Nanobody replacements at the surface of a Sel1 repeat protein

The surface covered by this nanobody (VHH) was mostly helical, with a few loop residues, and presented a mixture of hydrophobic, polar and charged side chains. It belonged to a Sel1 repeat protein from Piscirickettsiaceae, of which the sequence below may be a single domain. All structures and binding effects here were computed, so read them as predictions rather than measurements.

Target: MLALPLQTRASSLQAGVDAFADKDYAQAFKIFKHRSLQGDAIAQFGLAKMYRQGLGMPTDFSKALKWYQKAAQQNYAVAMSHLGEMYEQGLGVQANTETARNWYRMACSNRCSDGCRHLKRLDQTIGH

Starting nanobody: EVQLVESGGGLVQAGGSLRLSCVASGITVVSNYMAWYRQPPGNERDWVATIAGPNLYYADSVKGRFTVSRDNAKNTLYLQMNSLEPEDTATYYCWDFFTEIWGQGTLVTVSS

This is the structural model for those sequences.
Amino acid sequence: MLALPLQTRASSLQAGVDAFADKDYAQAFKIFKHRSLQGDAIAQFGLAKMYRQGLGMPTDFSKALKWYQKAAQQNYAVAMSHLGEMYEQGLGVQANTETARNWYRMACSNRCSDGCRHLKRLDQTIGH
Amino acid sequence: EVQLVESGGGLVQAGGSLRLSCVASGITVVSNYMAWYRQPPGNERDWVATIAGPNLYYADSVKGRFTVSRDNAKNTLYLQMNSLEPEDTATYYCWDFFTEIWGQGTLVTVSS
């Protein structure tokens, strides 16, 4: 049985996140794509996650990178940390530890603790 | 080791109140997109409330009765539940969109 219509929330960010949490990836993609084109940084992050992890679609690291970059351009710090991870591991790009470090530093500067943690890890591993 | 730990559940009579806590470790709660969900016995998990930066969102069934908030100093998300009804009986979970981590849940039982 269908829940009450979500017309007031058809394109809302919460409706997209709720669909994502319920693993309704078709609906999550529809909402996140729509909101991403309108510049919603959290939706851009969600869309990038779906492409990176292959949720409801095949993995596409190139598209994941593009959408994470758009969110990062809006100072969404968790997207910066994820870009760091992708450059460190060479997902959709050639691996580049210096580029990864720069993304982690930017995330840390924007109060993303994951970015700070990754930056410290890299500094200890490289011996700087 | 990212963890979300809920607490504050228990048995309460209809009309009563409870405050649930979700303590986060390994992540910060600042600027995150976090939500409360609940799973009634024998039913699917339903969305309850969300905090996303300065924005608060509530399912229609809990509007006016439940309030979500956070305390960044304690890295804790709260759900204040007032005017509880038997239909609110469920295991309550907190969930973080960024990490996709679920808590283990805390049982709320509302008796008539």
């Amino acid at each position: 049985m269908l829940a009450l219509p979500l017309q007031t929330r058809a394109s809302s960010l919460q409706a997209g996140v709720d669909a994502f949490a319920d693993k309704d990836y078709a609906q999550a993609f529809k909402i996140f794509k729509h909101r991403s084109l309108q510049g919603d940084a959290i939706a851009q992050f969600g869309l990038a996650k779906m492409y990176r992890q292959g949720l409801g679609m095949p993995t596409d690291f190139s598209k994941a990178l593009k959408w994470y970059q758009k969110a990062a351009q809006q100072n969404y710090a968790v997207a910066m940390s994820h870009l760091g991870e992708m450059y460190e591991q060479g997902l959709g790009v050639q691996a580049n530890t210096e580029t990864a470090r720069n993304w982690y530093r930017m995330a840390c500067s924007n109060r993303c603790s994951d970015g700070c943690r990754h930056l410290k890890r890299l500094d200890q591993t490289i011996g700087h | 080791e990212v963890q979300l730990v809920e607490s504050g559940g228990g048995l309460v009579q209809a009309g009563g109140s409870l405050r649930l806590s979700c303590v986060a470790s390994g992540i910060t709660v600042v600027s995150n997109y976090m939500a409360w969900y609940r799973q009634p016995p024998g039913n699917e998990r339903d969305w309850v409330a969300t905090i996303a930066g300065p924005n608060l969102y509530y399912a229609d069934s809990v509007k006016g009765r439940f309030t979500v908030s956070r305390d960044n100093a304690k890295n804790t998300l709260y759900l204040q539940m007032n005017s509880l009804e038997p239909e609110d009986t469920a295991t309550y979970y907190c969930w973080d969109f960024f990490t996709e981590i679920w808590g283990q849940g805390t049982l709320v039982t509302v008796s008539s």

Residues are numbered sequentially along each chain, not by an antibody scheme, and CDR1 to CDR3 are the nanobody's variable loops. Each round made replacements in the running best, initially the starting nanobody, and was judged against it.

Round 1. T28Q/Y33Q changed two CDR1 residues. T28 only grazed target S113, while Y33 lay against target L13, Q14, V17 and I42 and hydrogen-bonded to Q14. The pair was predicted to be damaging and was dropped. The variant could not be placed reliably on the target. Glutamine probably covered the hydrophobic residues less well than the tyrosine ring, although neither replacement was tested alone.

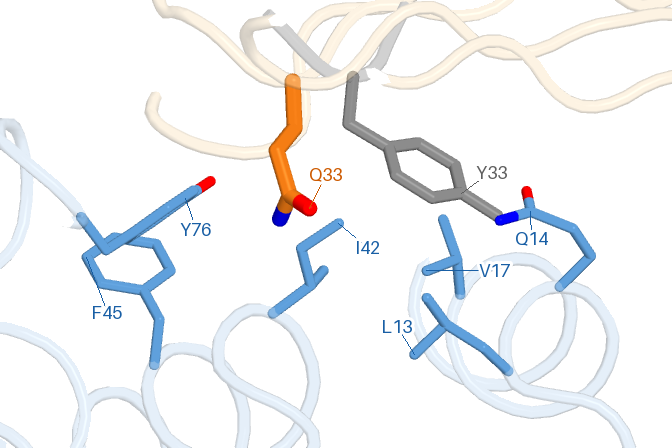
Y33Q beside target L13, Q14, V17 and I42, with the old side chain in gray, the new one in orange and target residues in blue. Only one of the repeated predictions is pictured each time, with dashes for its possible hydrogen bonds; some don't hold up in repeat predictions, and the text doesn't count them.

Round 2. S31V put valine in place of a CDR1 serine that had no consistent contact with the target. The change was computed to be unfavorable, and the starting nanobody remained the running best. No dependable model of the complex emerged, and the contacts offered no explanation.

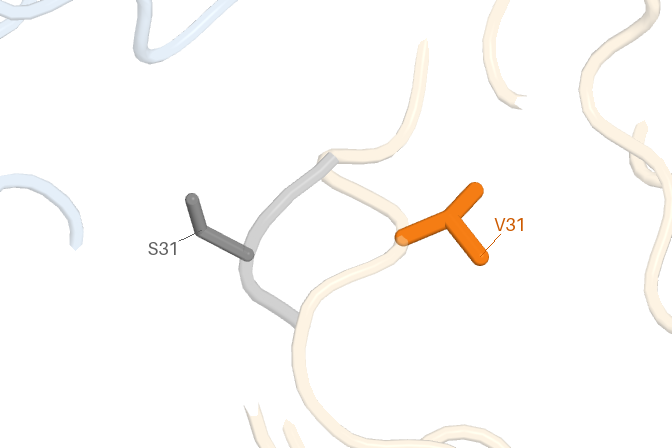
S31V laid onto the earlier design's pose, with no target residue near enough to draw.

Round 3. F97Y added a hydroxyl to a CDR3 ring that sat among target V17, F20, F32, I42 and G46. This was predicted to destabilize the complex, so phenylalanine stayed. The variant's position on the target was uncertain, but a polar hydroxyl in such nonpolar surroundings would plausibly give up water without finding a hydrogen-bond partner.

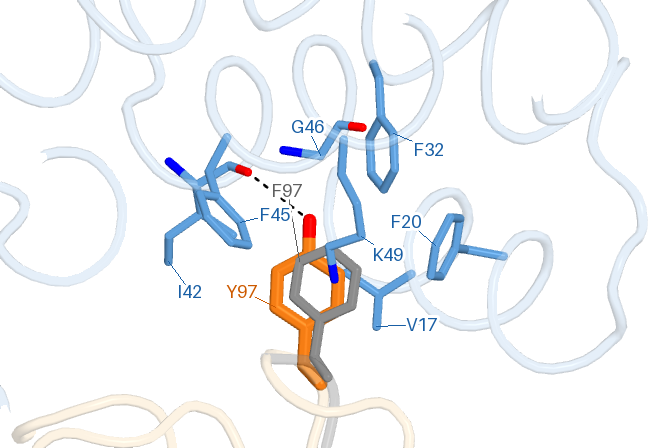
F97Y among target V17, F20, F32, I42 and G46.

Round 4. Y33D/T50Y altered the tyrosine covering target L13, Q14, V17 and I42, along with a CDR2 threonine that also touched and hydrogen-bonded to Q14. Computed to be unfavorable, the combination was set aside. Its new contacts could not be established. Aspartate may have brought charge onto a hydrophobic patch, or the new tyrosine may have crowded target Q14.

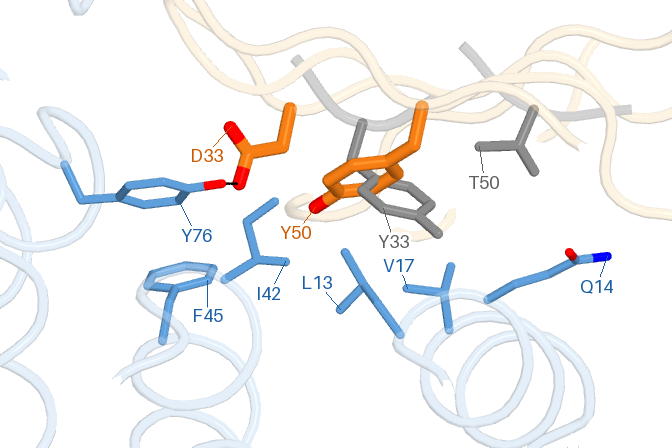
Y33D/T50Y with target L13, Q14, V17 and I42.

Round 5. E100Q neutralized a CDR3 glutamate that rested against target F20 and K49 and formed a salt bridge with the lysine. The replacement was predicted to be severely damaging and was not kept. No trustworthy bound arrangement was obtained. Because glutamine is nearly the same size and shape as glutamate, the missing negative charge opposite target K49 was the likeliest cause.

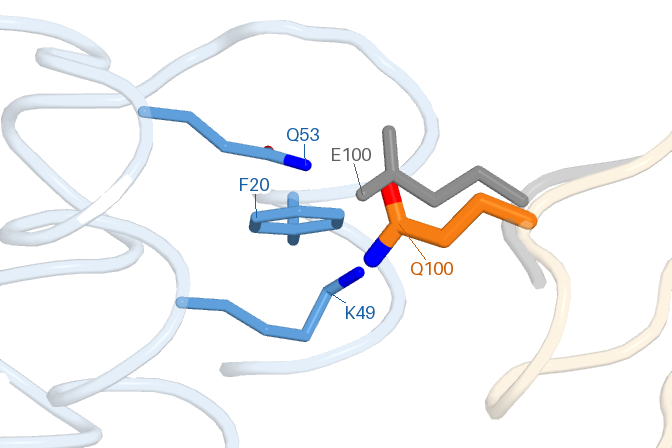
E100Q laid onto the earlier design's pose, near target F20, K49 and Q53.

Round 6. F98A removed a CDR3 ring that touched target F45 and V78. It was predicted to stabilize the complex greatly, and the variant became the running best. Alanine still touched target F45, and its backbone now hydrogen-bonded to target K49. The bulky ring may have kept the loop from settling against the helical surface, a reminder that a side chain can make contacts and still carry a cost.

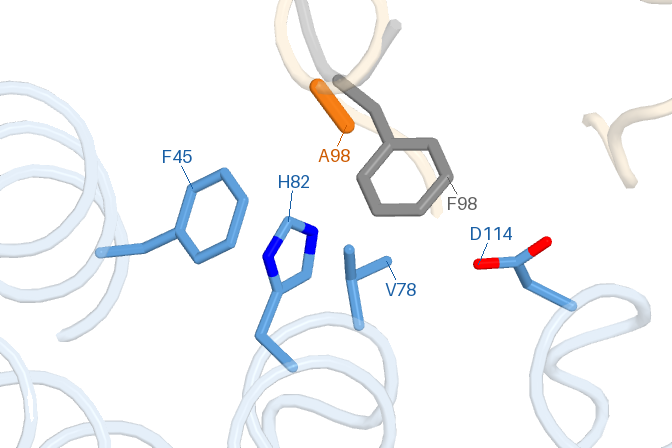
F98A with target F45, V78, H82 and D114.

Round 7. V30F enlarged a CDR1 valine that leaned on target R111. The replacement was predicted to be tolerated, with no clear gain, and valine was retained. Phenylalanine met the same arginine and found no new partner, suggesting that extra hydrophobic bulk had little to offer here.

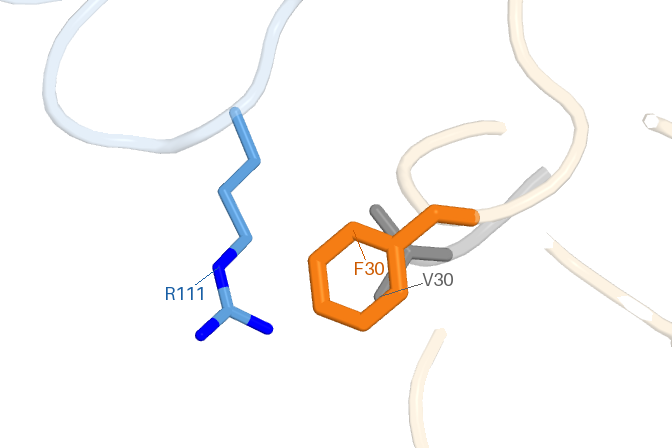
V30F next to target R111.

Round 8. Y33R/F97W exchanged two aromatic residues. Y33 contacted target L13, V17 and I42 and hydrogen-bonded to Q14, while F97 nestled among target V17, F20, F32, I42 and G46. Together the replacements were computed to be highly unfavorable, and both were discarded. The complex could not be modeled with confidence. A charge on hydrophobic surface, an oversized ring in a confined site, or both could have been responsible.

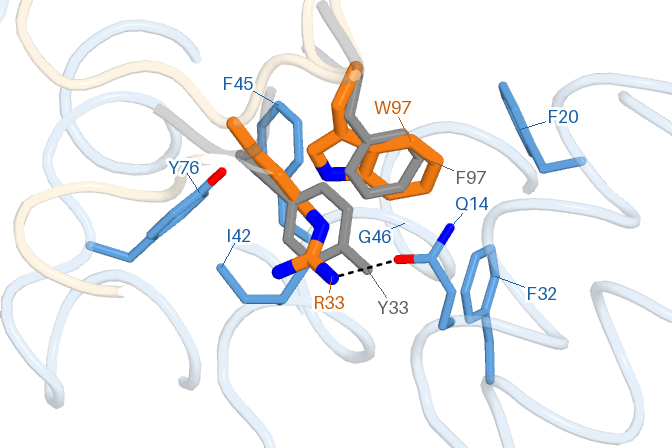
Y33R/F97W with target Q14, F20, F32, I42 and F45.

Round 9. V30E/N32R introduced opposite charges into CDR1, where V30 touched target R111 and N32 only brushed target V78. The pair was predicted to be advantageous and entered the running best. E30 stayed against target R111 and added a salt bridge to it, while R32 formed one with target D114. Elsewhere, binder T28 settled against target S113, and binder E100 gained a hydrogen bond to target Q53. Charge complementarity probably helped, though the share of each replacement was unknown.

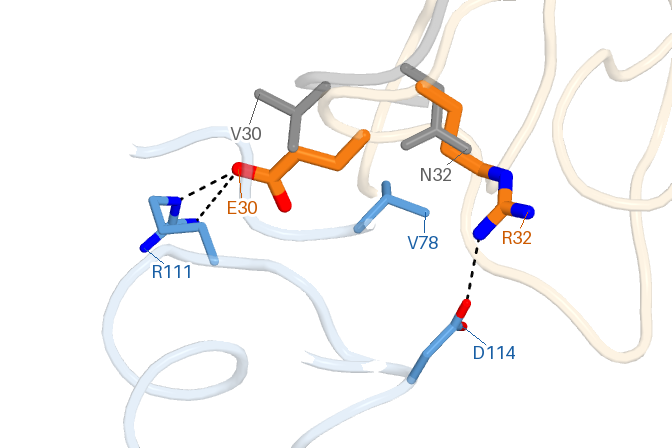
V30E/N32R with target V78, R111 and D114.

Round 10. T28D replaced a threonine that now touched and hydrogen-bonded to target S113. The effect was computed to be neutral, leaving the running best unchanged. Aspartate scarcely reached that serine, and the hydrogen bond from binder E100 to target Q53 disappeared. These polar contacts therefore seemed to contribute little.

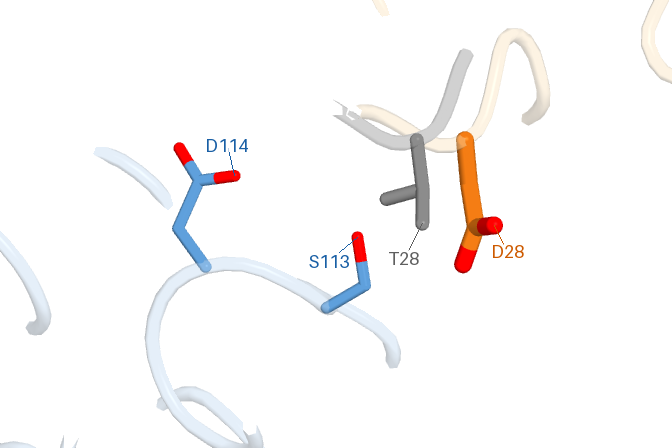
T28D near target S113 and D114.

Round 11. W95V shrank a CDR3 tryptophan that spanned target V17, F20 and A21. This was predicted to destabilize the complex severely, and tryptophan stayed. Although the variant gave no reliable structure, valine was probably too small to cover the hydrophobic stretch of helix beneath the broad indole ring.

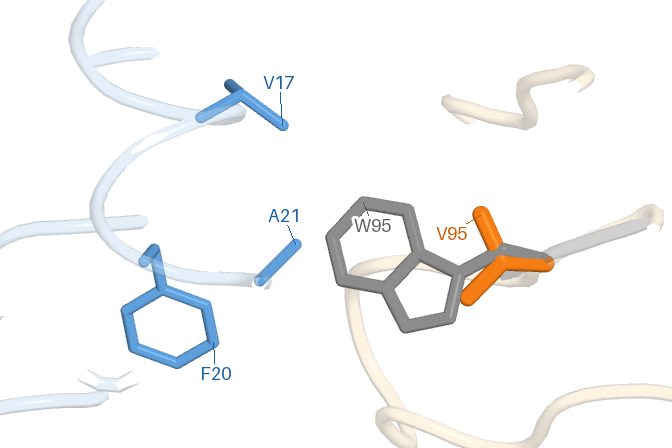
W95V laid onto the earlier design's pose, beside target V17, F20 and A21.

Round 12. Y57V/A98I changed a CDR2 tyrosine with no lasting target contact and the alanine that touched target F45 and hydrogen-bonded through its backbone to target K49. The variant was predicted to be damaging and went no further. V57 likewise found no steady partner. I98 reached target F45 and V78 but lacked the backbone bond, and binder E100 lost its hydrogen bond to target Q53. The resemblance to the original F98 suggested excess bulk, though Y57V could also have contributed.

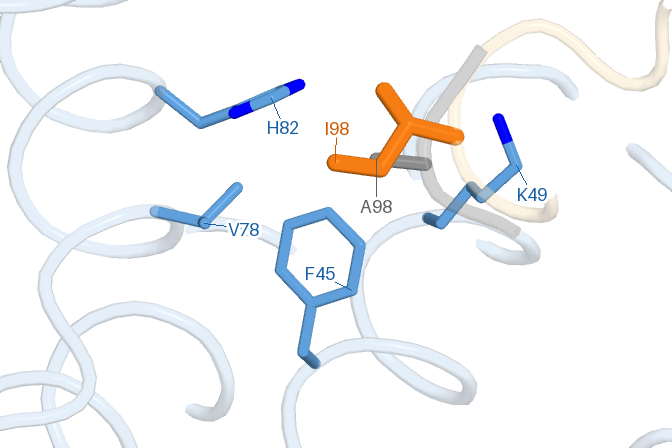
A98I with target F45, K49, V78 and H82.

Round 13. S31V was made in the current running best, where the serine lay at the edge of contact with target Y76 and R111. It was computed to be favorable and was carried forward. Valine fitted against target R111 and C112, and framework Y37 of the binder gained a hydrogen bond to target Q14. The same replacement had been predicted to be damaging in round 2. The intervening changes at binder positions 30, 32 and 98 may have brought this site close enough to the target loop for valine to be useful.

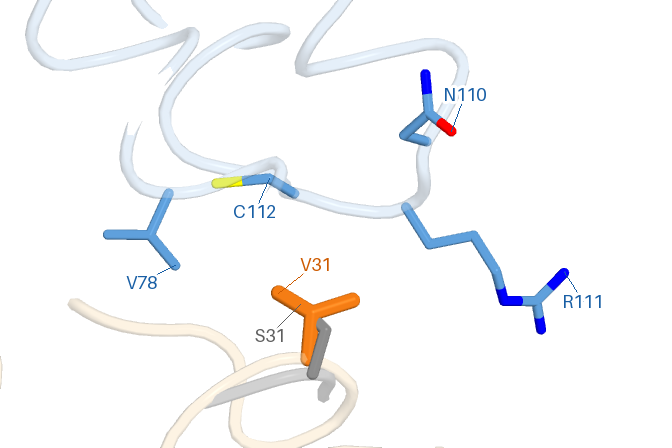
S31V with target V78, N110, R111 and C112.

Round 14. V31I added one carbon to the side chain resting on target R111 and C112. Isoleucine was predicted to be tolerated but no better, so valine remained. It kept the same partners, suggesting that either branched side chain suited the site. The hydrogen bond between binder Y37 and target Q14 was lost without evident cost.

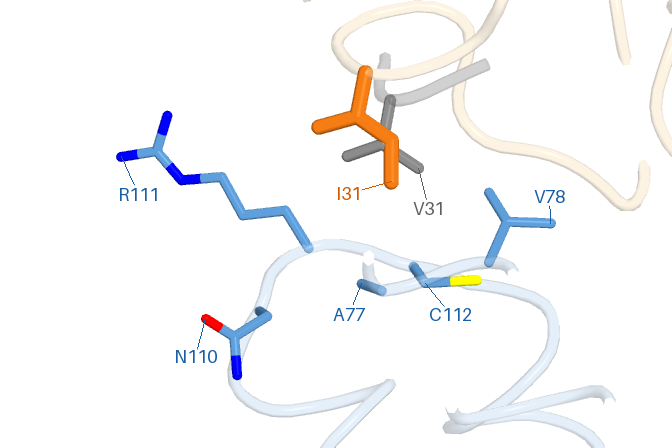
V31I with target A77, V78, N110, R111 and C112.

Round 15. V31W put an aromatic side chain in place of the same valine against target R111 and C112. Predicted to be strongly damaging, it was rejected. Tryptophan lost both contacts and merely skimmed target Y76. Binder Y37 also lost its bond to target Q14, and binder F97 its packing against target F45. The ring was probably too large for the site and disturbed the wider interface.

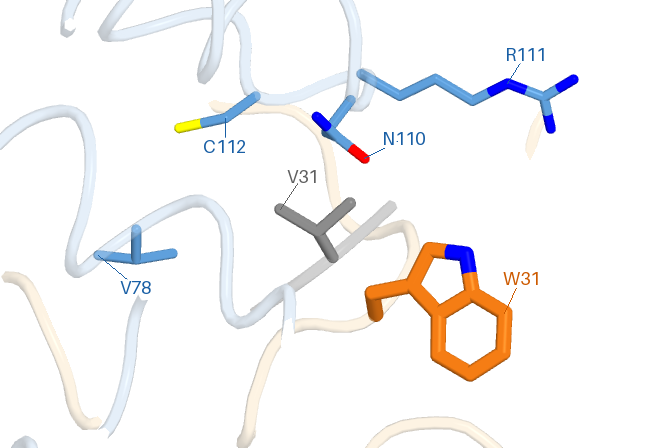
V31W with target V78, N110, R111 and C112.

Round 16. T50Q/A98S replaced the threonine hydrogen-bonded to target Q14 and the alanine that met target F45 and, through its backbone, K49. The pair was computed to be unfavorable and was not adopted. S98 preserved alanine's contacts, whereas Q50 touched target Q14 without hydrogen-bonding to it. Binder Y33 and Y37 also lost their bonds to that glutamine, although Y37 gained contact with target A21 and binder F97 with target K49. Disrupted bonding around target Q14 was a plausible cause, but a penalty from the polar serine could not be excluded.

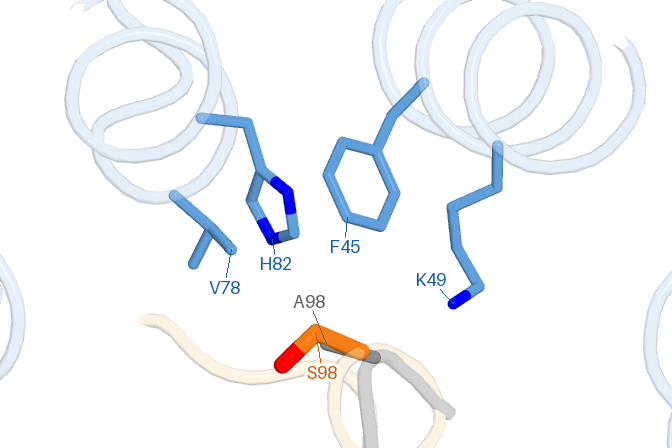
A98S with target F45, K49, V78 and H82.

Round 17. R32H/Y57E replaced the arginine salt-bridged to target D114 and a tyrosine in marginal contact with target L6. The combination was predicted to stabilize the complex and became the running best. H32 lay against target V78, E57 only grazed target Q14, and binder T28 gained a hydrogen bond to the backbone of target S113. The bridge to target D114 was lost, as were one between binder R45 and target D22 and the bond from binder Y37 to target Q14. A better-seated CDR1 may have outweighed these losses, but neither replacement was isolated.

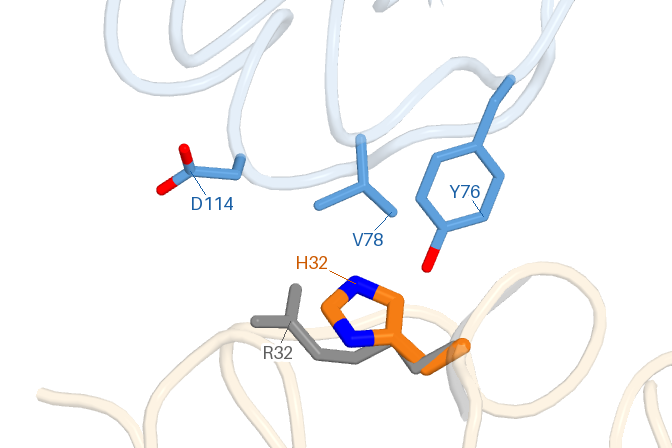
R32H with target Y76, V78 and D114.

Round 18. E57V replaced the glutamate that lightly brushed target Q14. The change was computed to be neutral, and glutamate was kept. Valine made no persistent target contact, which suggested that the running best did not depend on a negative charge at this position.

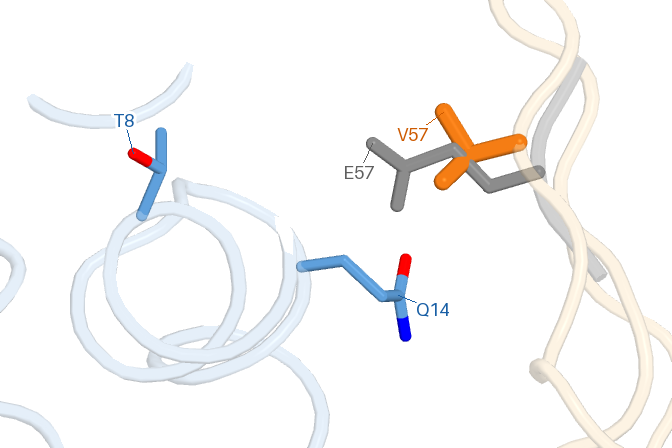
E57V near target T8 and Q14.

The best design overall came from round 17 and carried V30E/S31V/N32H/Y57E/F98A. Its binding was computed to be far more favorable than that of the starting nanobody, and its interface was modeled with confidence.

Final nanobody: EVQLVESGGGLVQAGGSLRLSCVASGITVEVHYMAWYRQPPGNERDWVATIAGPNLEYADSVKGRFTVSRDNAKNTLYLQMNSLEPEDTATYYCWDFATEIWGQGTLVTVSS

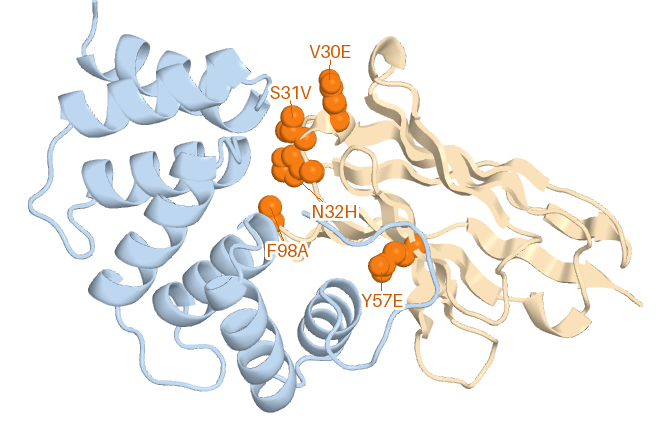
The whole final complex, with the target in pale blue, the binder in pale orange and side chains that differ from the start as orange spheres.

Against this target, the predictions favored an aromatic core over the hydrophobic helices: binder Y33 on target L13, V17 and I42, binder W95 on target V17, F20 and A21, and binder F97 in the site lined by target F20, F32, I42 and F45. Beside that core, they favored a negative charge at binder position 100, facing target K49, and a small alanine at position 98, whose backbone could bond to the same lysine. Binder Y33 and T50 supplied hydrogen bonds to target Q14.

Toward the target loop holding R111 and C112, the predictions favored valine or isoleucine at binder position 31, with valine helping only after other replacements were in place. The best design also set glutamate at position 30 against target R111 and histidine at position 32 against target V78, though each arrived as half of a pair. Binder positions 28 and 57 appeared more permissive.

The predictions argued against shrinking binder W95, adding a hydroxyl to F97, neutralizing E100, or placing a large ring at position 31 or 98. Every variant that replaced binder Y33 or T50 was also predicted to be damaging, although each carried a second replacement.